Client: A tyrosine sits among leucines and an isoleucine on a helix of my target, the zinc-dependent sulfurtransferase SufU from Deinococci. I have a 75-residue minibinder for that site.

Target: MGLLEELYREIILRHYKNPQNYGELPGARLRVKGENPSCGDQVELQIETDGQRITELRFLGQGCAISQASASLMTELVKGKSWEEALALERKFKAMVVDGAPPAPELGDLAALSGVHRLPARVKCATLAWNALEQAAREAAGG

Starting binder: SSERERERLYEELVRLFERMFRAFVRGDKREFRRARREFRRALKRYLGGATDEEIEEIAREAVDFFRKIVGRYDQ

Modelled complex:
Amino acid sequence: MGLLEELYREIILRHYKNPQNYGELPGARLRVKGENPSCGDQVELQIETDGQRITELRFLGQGCAISQASASLMTELVKGKSWEEALALERKFKAMVVDGAPPAPELGDLAALSGVHRLPARVKCATLAWNALEQAAREAAGG
Amino acid sequence: SSERERERLYEELVRLFERMFRAFVRGDKREFRRARREFRRALKRYLGGATDEEIEEIAREAVDFFRKIVGRYDQ
């Protein structure tokens, strides 16, 4: 049984070690930071938007494997989507990691994080990037 | 070298395990069976010396593990 837990951990680590959309987005005017004060995890989203859609998205940050994997997978999932679609995906993601709902199919690879709901200390890690995205949506709407 | 080959087999196991998990979450039984079959073959190569019964037990336990991760209960 130790092998299966090890393989699952490696799925998470793979997304941590080879993140999608990591790096700066030069010229991005929408930049939003998030931080988990409990563990010091940090994320910064750098976004191009036309006000309706997320046209480009990159992230920077440091943190545990869960927070970085979540950021990587989130950015790949929501890039090109409308803000409305991205926030709908956020609700489904939070239902999964906070409430333990079965993973919605449109979450794709994020289903790998479904076990987080059993680890209350890690929920903030998994949601960090999504909270920053939500803040970015408010700024895009206000601005 | 055998160490390099073992690392390749382990990485293959990780990919197949994720493929099984994705199929499990989607309810895609055909894809799950295909991924499970390949996972069992890779597992046999990786563990060496393991009996077919031991390999089947690990593969069977993967379903219980996925249910635990997703929070589903078998009725």

How do they meet?

Consultant: Every structure and outcome here reflects a computed view of the interface, with no laboratory measurement behind it. That tyrosine, target Tyr8, lies against binder Phe17 in helix 1 and Phe65 and Ile69 in helix 3. Binder helix 1 also passes the target's charged Glu10, Arg14 and Asp109. Each variant is compared with the parent sequence, meaning the best design so far.

Client: What does binder Arg26 to Ala do?

Consultant: It is expected to hurt. Arg26, in helix 1, has no stable contact with the target, yet the alanine variant cannot be placed reliably. The contacts don't explain why.

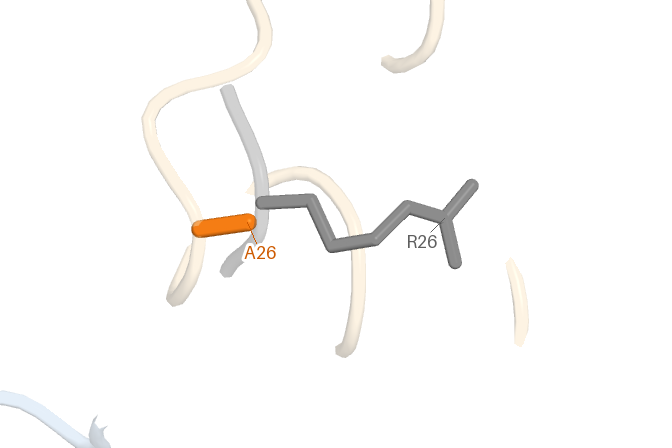
Binder Arg26 to Ala, with the old side chain gray and the new one orange; target residues, blue in close-ups, are too distant to appear. Each close-up shows one of several predicted models, with close polar atoms joined by dashes; some don't hold up in repeat predictions, and the text doesn't count them.

Client: And Arg15 to Tyr, in the same helix?

Consultant: That variant is predicted to bind more weakly. Arg15 only grazes target Arg14. Removing a positive charge there might look attractive, but with tyrosine the binding arrangement is uncertain, and so is the cause.

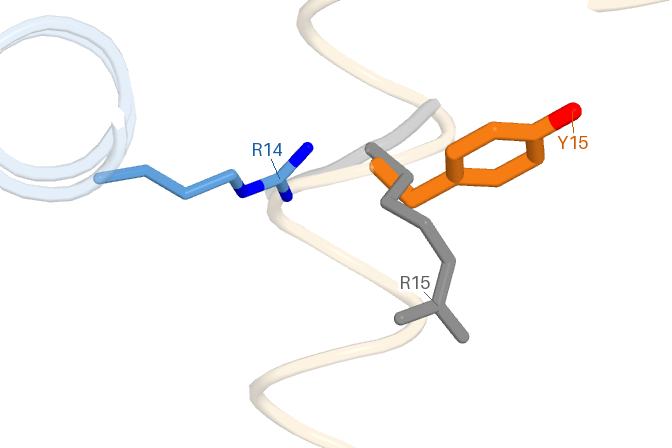
Binder Arg15 to Tyr, with target Arg14.

Client: What about Val14 to Leu?

Consultant: The substitution is expected to reduce affinity. Val14, in helix 1, rests against target Glu10. Leucine is longer and generally suits helices, but here it yields no dependable complex to interpret.

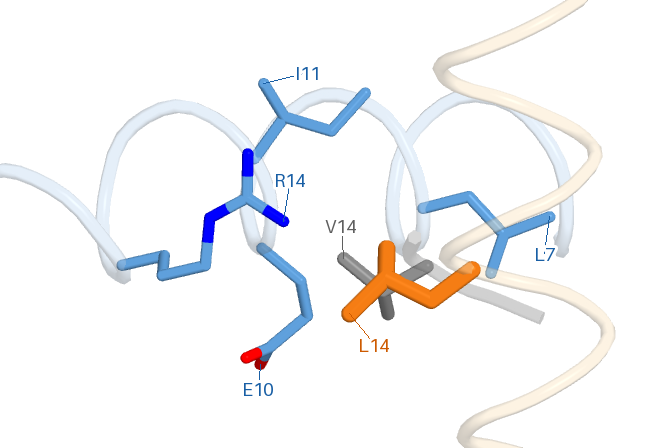
Binder Val14 to Leu, with target Leu7, Glu10, Ile11 and Arg14.

Client: How does Phe21 to Met fare?

Consultant: Expect a weaker binder. This helix 1 ring covers target Ala111 and Ala112. Methionine is also hydrophobic but more flexible, and the prediction leaves unclear what it would touch in this sequence.

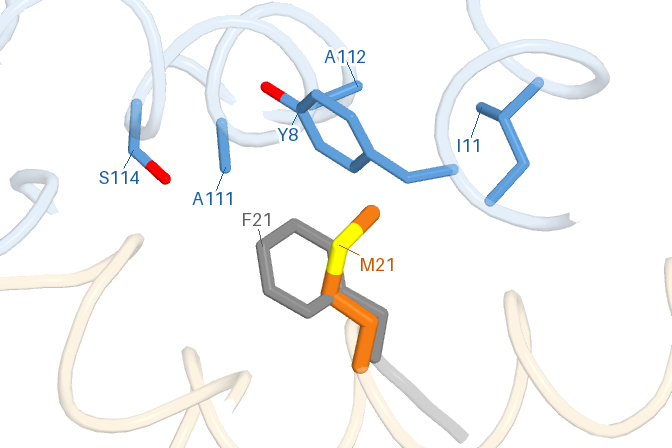
Binder Phe21 to Met, with target Tyr8, Ile11, Ala111 and Ala112.

Client: Over in helix 3, Val70 to Phe?

Consultant: Weaker binding is predicted. Val70 meets the target loop at Pro102 and Pro103. With the larger ring, this binder has no well-defined position on the target.

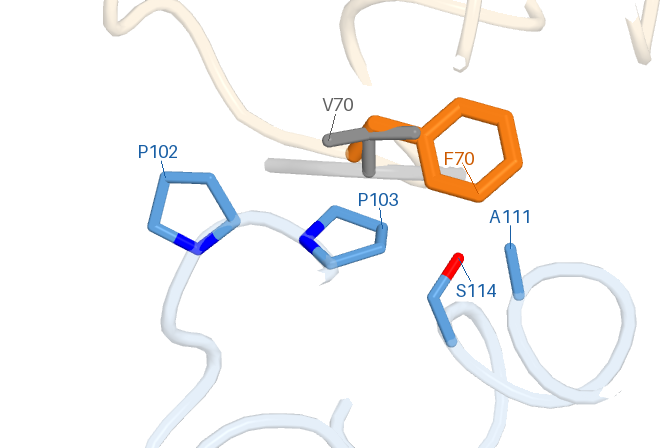
Binder Val70 to Phe, with target Pro102, Pro103, Ala111 and Ser114.

Client: And Leu13 to Ala?

Consultant: It is expected to hurt. Leu13, in helix 1, brushes target Leu7, and shortening it leaves the docking uncertain. Leucine's shape may support the surrounding packing more than that light contact suggests.

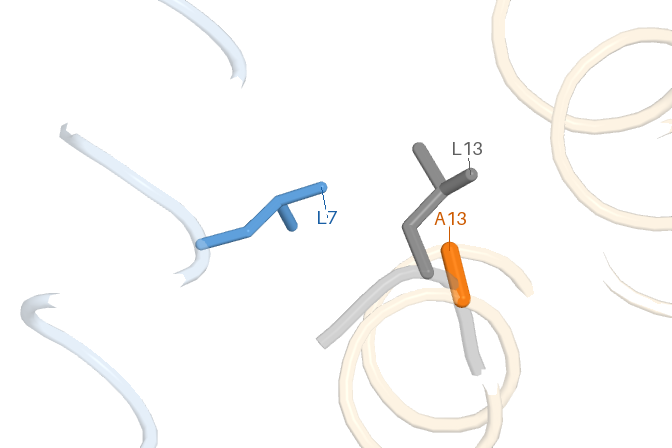
Binder Leu13 to Ala, with target Leu7.

Client: What about Glu18 to Lys, Ile69 to Val and Val70 to Leu together?

Consultant: The combination is predicted to bind more weakly. Glu18, in helix 1, touches target Ile11, pairs with Arg14 and hydrogen-bonds to His15, though it sits near the like-charged Asp109. Binder Ile69 meets target Tyr8, and binder Val70 the loop prolines. No convincing complex emerges, and the blame cannot be assigned to one substitution.

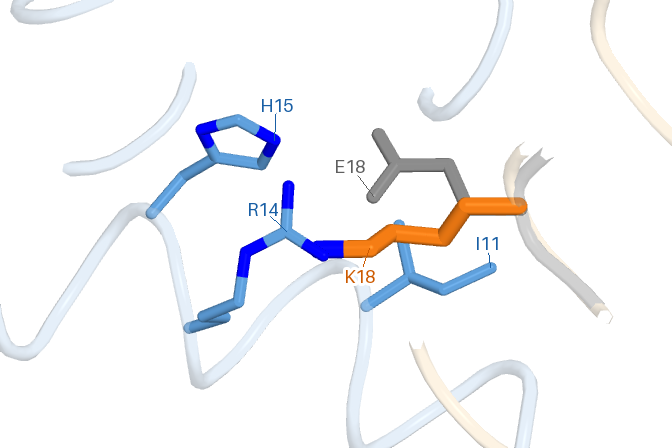
Binder Glu18 to Lys, overlaid on the parent's pose, with target Ile11, Arg14 and His15.

Client: Val25 to Ile?

Consultant: Reduced affinity is expected. Val25, in helix 1, fits against target Pro103 and Ala111. An extra carbon might crowd that spot, although the variant's placement is too doubtful to tell.

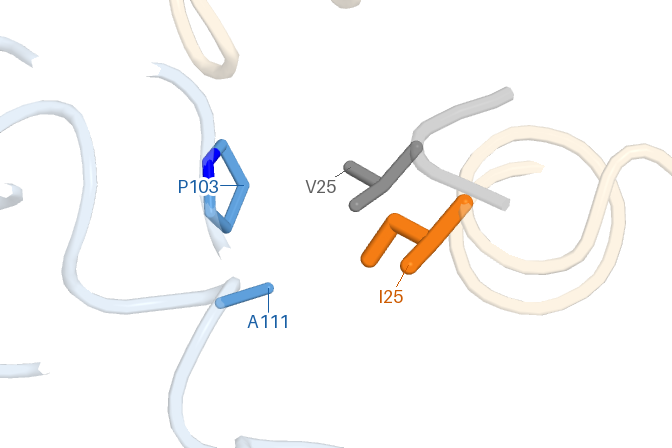
Binder Val25 to Ile, with target Pro103 and Ala111.

Client: What happens with Lys68 to Glu?

Consultant: This is expected to be a weaker binder. Lys68, in helix 3, has a backbone hydrogen bond with target Arg118. Glutamate could in principle attract that arginine, but no settled arrangement appears to support the idea.

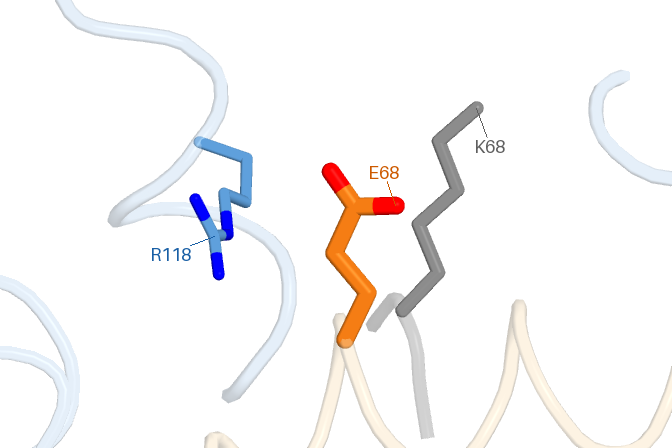
Binder Lys68 to Glu, with target Arg118.

Client: And Ala62 to Leu?

Consultant: That is expected to hurt. Ala62, in helix 3, just reaches target Leu4. Leucine offers more hydrophobic surface, yet the modelled complex is unreliable.

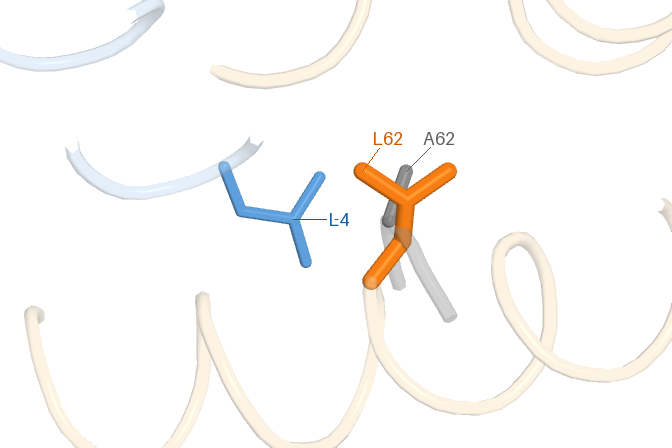
Binder Ala62 to Leu, with target Leu4.

Client: Ala62 to Ile instead?

Consultant: It too is predicted to bind more weakly. The light touch on target Leu4 again gives way to uncertain docking. Both results suggest limited room at this position.

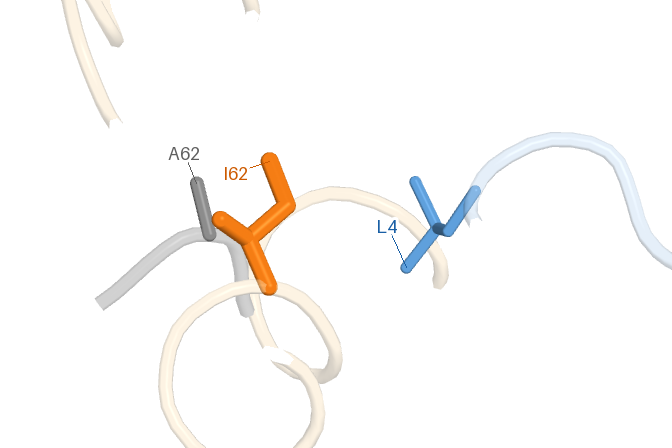
Binder Ala62 to Ile, with target Leu4.

Client: What about combining Val14 to Leu, Glu18 to Lys and Arg26 to Ala?

Consultant: This variant is predicted to bind more tightly, and it becomes the parent sequence. Leu14 keeps valine's contact with target Glu10 and extends to Leu7 and Arg14. Lys18 still touches target Ile11, gives up the links to Arg14 and His15, and forms a salt bridge with Asp109, where glutamate faced a like charge. Ala26 now meets target Pro105.

Elsewhere, binder Glu11 takes over the pairing with target Arg14, binder Tyr10 hydrogen-bonds to target Glu6, and binder Leu13 settles against target Leu7, while binder Val25 loses target Ala111. Each substitution appeared earlier in a losing variant, so they probably depend on one another, and none earns the credit alone.

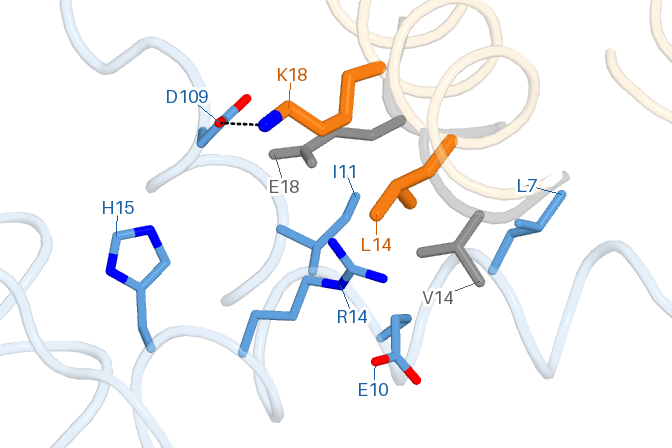
Binder Val14 to Leu and Glu18 to Lys, with target Leu7, Glu10, Ile11, Arg14, His15 and Asp109.

Client: From there, Arg72 to Phe?

Consultant: It is expected to reduce affinity sharply. Arg72, in a binder loop, lies against target His117 and Arg118. With phenylalanine the binder finds no clear seat, perhaps because a rigid, nonpolar ring suits those polar neighbors poorly.

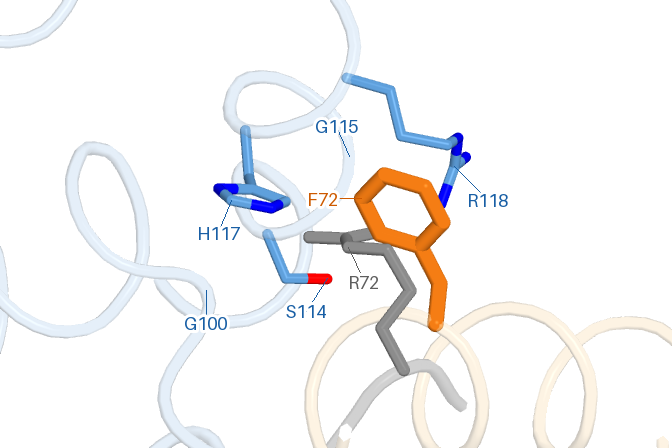
Binder Arg72 to Phe, overlaid on the parent's pose, with target Ser114, His117 and Arg118.

Client: How about Tyr10 to Arg, Phe65 to Tyr and Ile69 to Glu?

Consultant: Far weaker binding is predicted. In the parent sequence, Tyr10 engages target Glu6 and Leu7, and Phe65 covers target Leu4, Glu5 and Tyr8. Ile69 touches target Tyr8 and has backbone hydrogen bonds with Ser114 and Arg118. The variant has no trustworthy placement. Burying polar or charged groups on this patch is plausibly costly, though their effects cannot be separated.

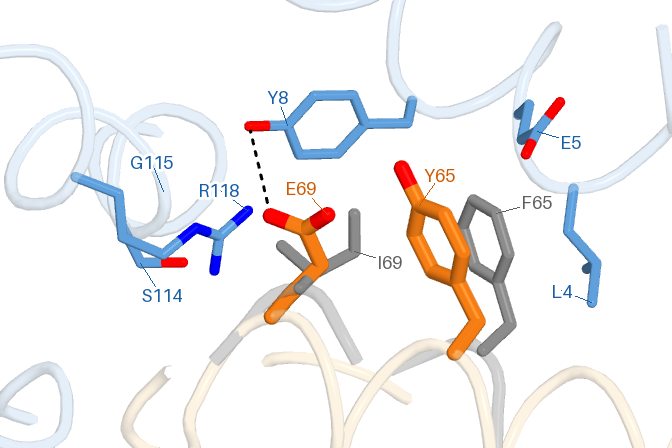
Binder Phe65 to Tyr and Ile69 to Glu, with target Leu4, Glu5, Tyr8, Ser114 and Arg118.

Client: And Glu57 to Arg?

Consultant: That is expected to help, and it is carried forward. Neither residue at this helix 3 position makes lasting contact with the target. Binder Val25 regains target Ala111 and binder Tyr73 loses target Pro103, but those shifts don't explain the gain. An indirect effect of charge is possible.

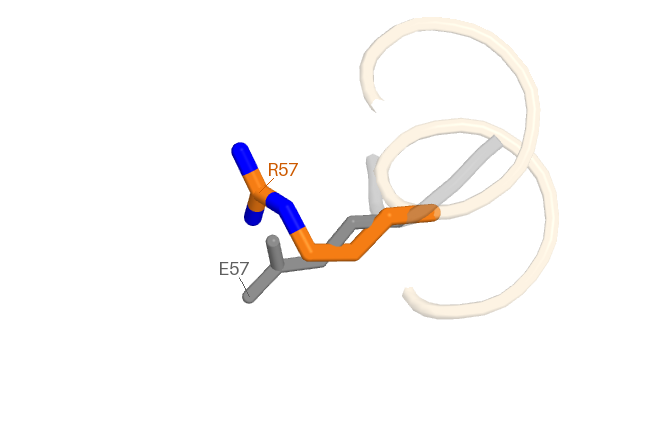
Binder Glu57 to Arg, with no target residue near enough to draw.

Client: What does Val70 to Phe do in this parent sequence?

Consultant: Here it is expected to enhance affinity, so it stays. Valine touched only target Pro103, whereas the ring also spans Ala111 and Ser114. Binder Phe21 gains target Tyr8, Ile11 and Asp109, although binder Val25 again loses target Ala111. The same substitution lost in the starting design, so the intervening changes may have positioned the binder to use the larger side chain.

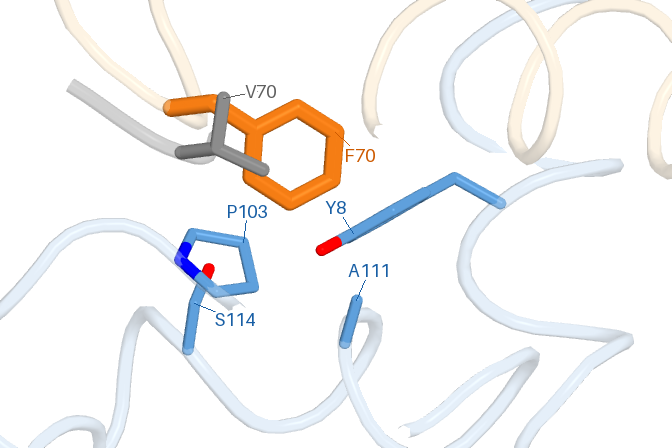
Binder Val70 to Phe, with target Tyr8, Pro103, Ala111 and Ser114.

Client: Leu13 to Met?

Consultant: The result is expected to be a much weaker binder. Leu13 rests on target Leu7, and with methionine the interface is no longer well defined. Since alanine also lost here, leucine's branched shape may matter more than hydrophobicity alone.

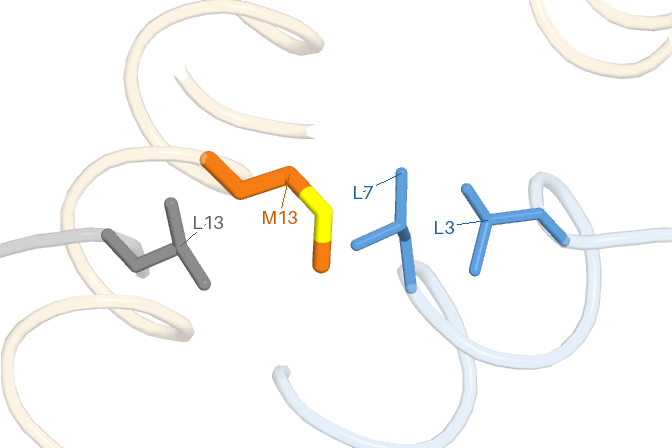
Binder Leu13 to Met, with target Leu3 and Leu7.

Client: What about Tyr10 to Arg, Leu14 to Ile and Ile69 to Val?

Consultant: Together they are expected to hurt badly. They alter the binder's hold on target Glu6 and Leu7 through Tyr10, on target Leu7, Glu10 and Arg14 through Leu14, and on target Tyr8 through Ile69. No reliable complex remains. Lost packing along that target helix is a reasonable guess, but no single culprit is isolated.

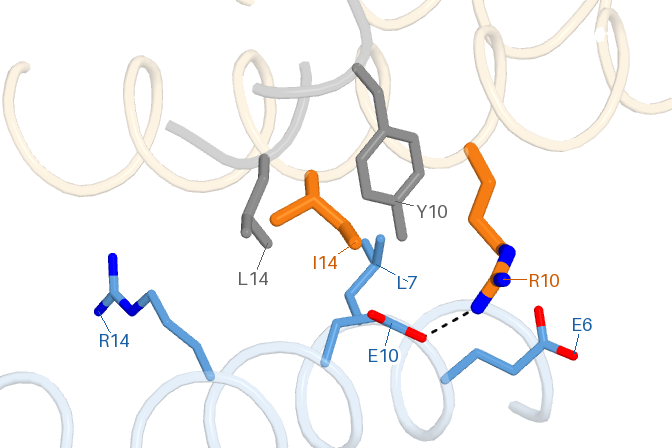
Binder Leu14 to Ile and Tyr10 to Arg, with target Glu6, Leu7, Glu10 and Arg14.

Client: And Phe21 to Met in the current parent sequence?

Consultant: Now it is predicted to bind more tightly, and it is kept. Methionine touches the same target residues as the ring: Tyr8, Ile11, Asp109, Ala111 and Ala112. Around it, binder Tyr10, Lys18 and Arg22 gain packing against target Glu10, Asp109 and Gly108 respectively, while binder Leu13 loses target Leu7. A flexible chain may let helix 1 settle closer, but its earlier loss suggests that this depends on the surrounding substitutions.

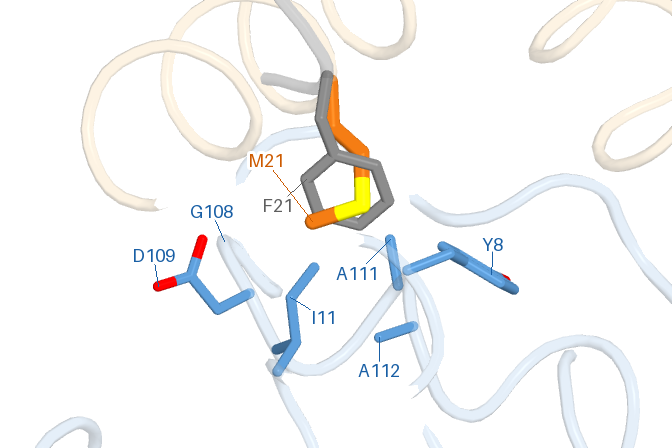
Binder Phe21 to Met, with target Tyr8, Ile11, Gly108, Asp109, Ala111 and Ala112.

Client: Which design comes out best overall?

Consultant: That one, which is predicted to bind far more tightly than the start and has a confidently modelled interface. It carries Val14 to Leu, Glu18 to Lys, Phe21 to Met, Arg26 to Ala, Glu57 to Arg and Val70 to Phe.

Final binder: SSERERERLYEELLRLFKRMMRAFVAGDKREFRRARREFRRALKRYLGGATDEEIERIAREAVDFFRKIFGRYDQ

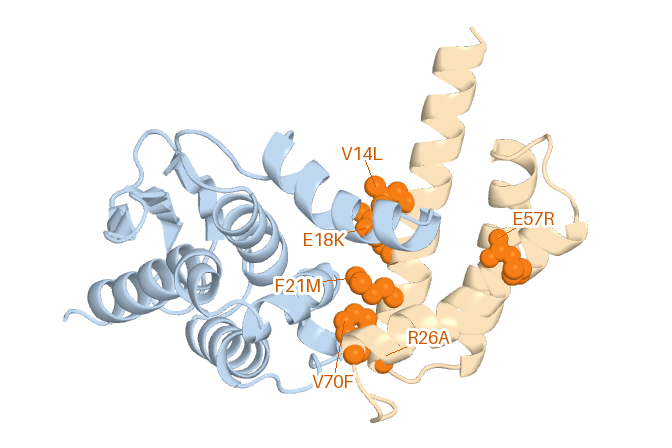
The whole final complex, with the target pale blue, the binder pale orange and the side chains that differ from the start as orange spheres.

Client: So what does this target want from a binder?

Consultant: The predictions favor hydrophobic cover for target Leu4, Leu7, Tyr8 and Ile11, supplied by the binder's aromatic Tyr10, Phe17, Phe39 and Phe65 and aliphatic Leu14, Ile58 and Ile69. Around target Ala111, they favor a flexible Met21 and a broad Phe70, with the smaller Val25 and Ala26 against target Pro103 and Pro105.

They also favor matched charges: binder Glu11 opposite target Arg14, and binder Lys18 and Arg22 opposite target Asp109. Away from the interface, arginine is preferred to glutamate at binder position 57.

In the binder, they argue against enlarging Ala62 or Val25, replacing Leu13, putting aromatics in place of Arg15 or Arg72, reversing the charge of Lys68, or making the hydrophobic face more polar, though that last warning rests on combined substitutions. Context matters too: Leu14, Met21, Ala26 and Phe70 each lose alone in the starting design and are favored only alongside other changes.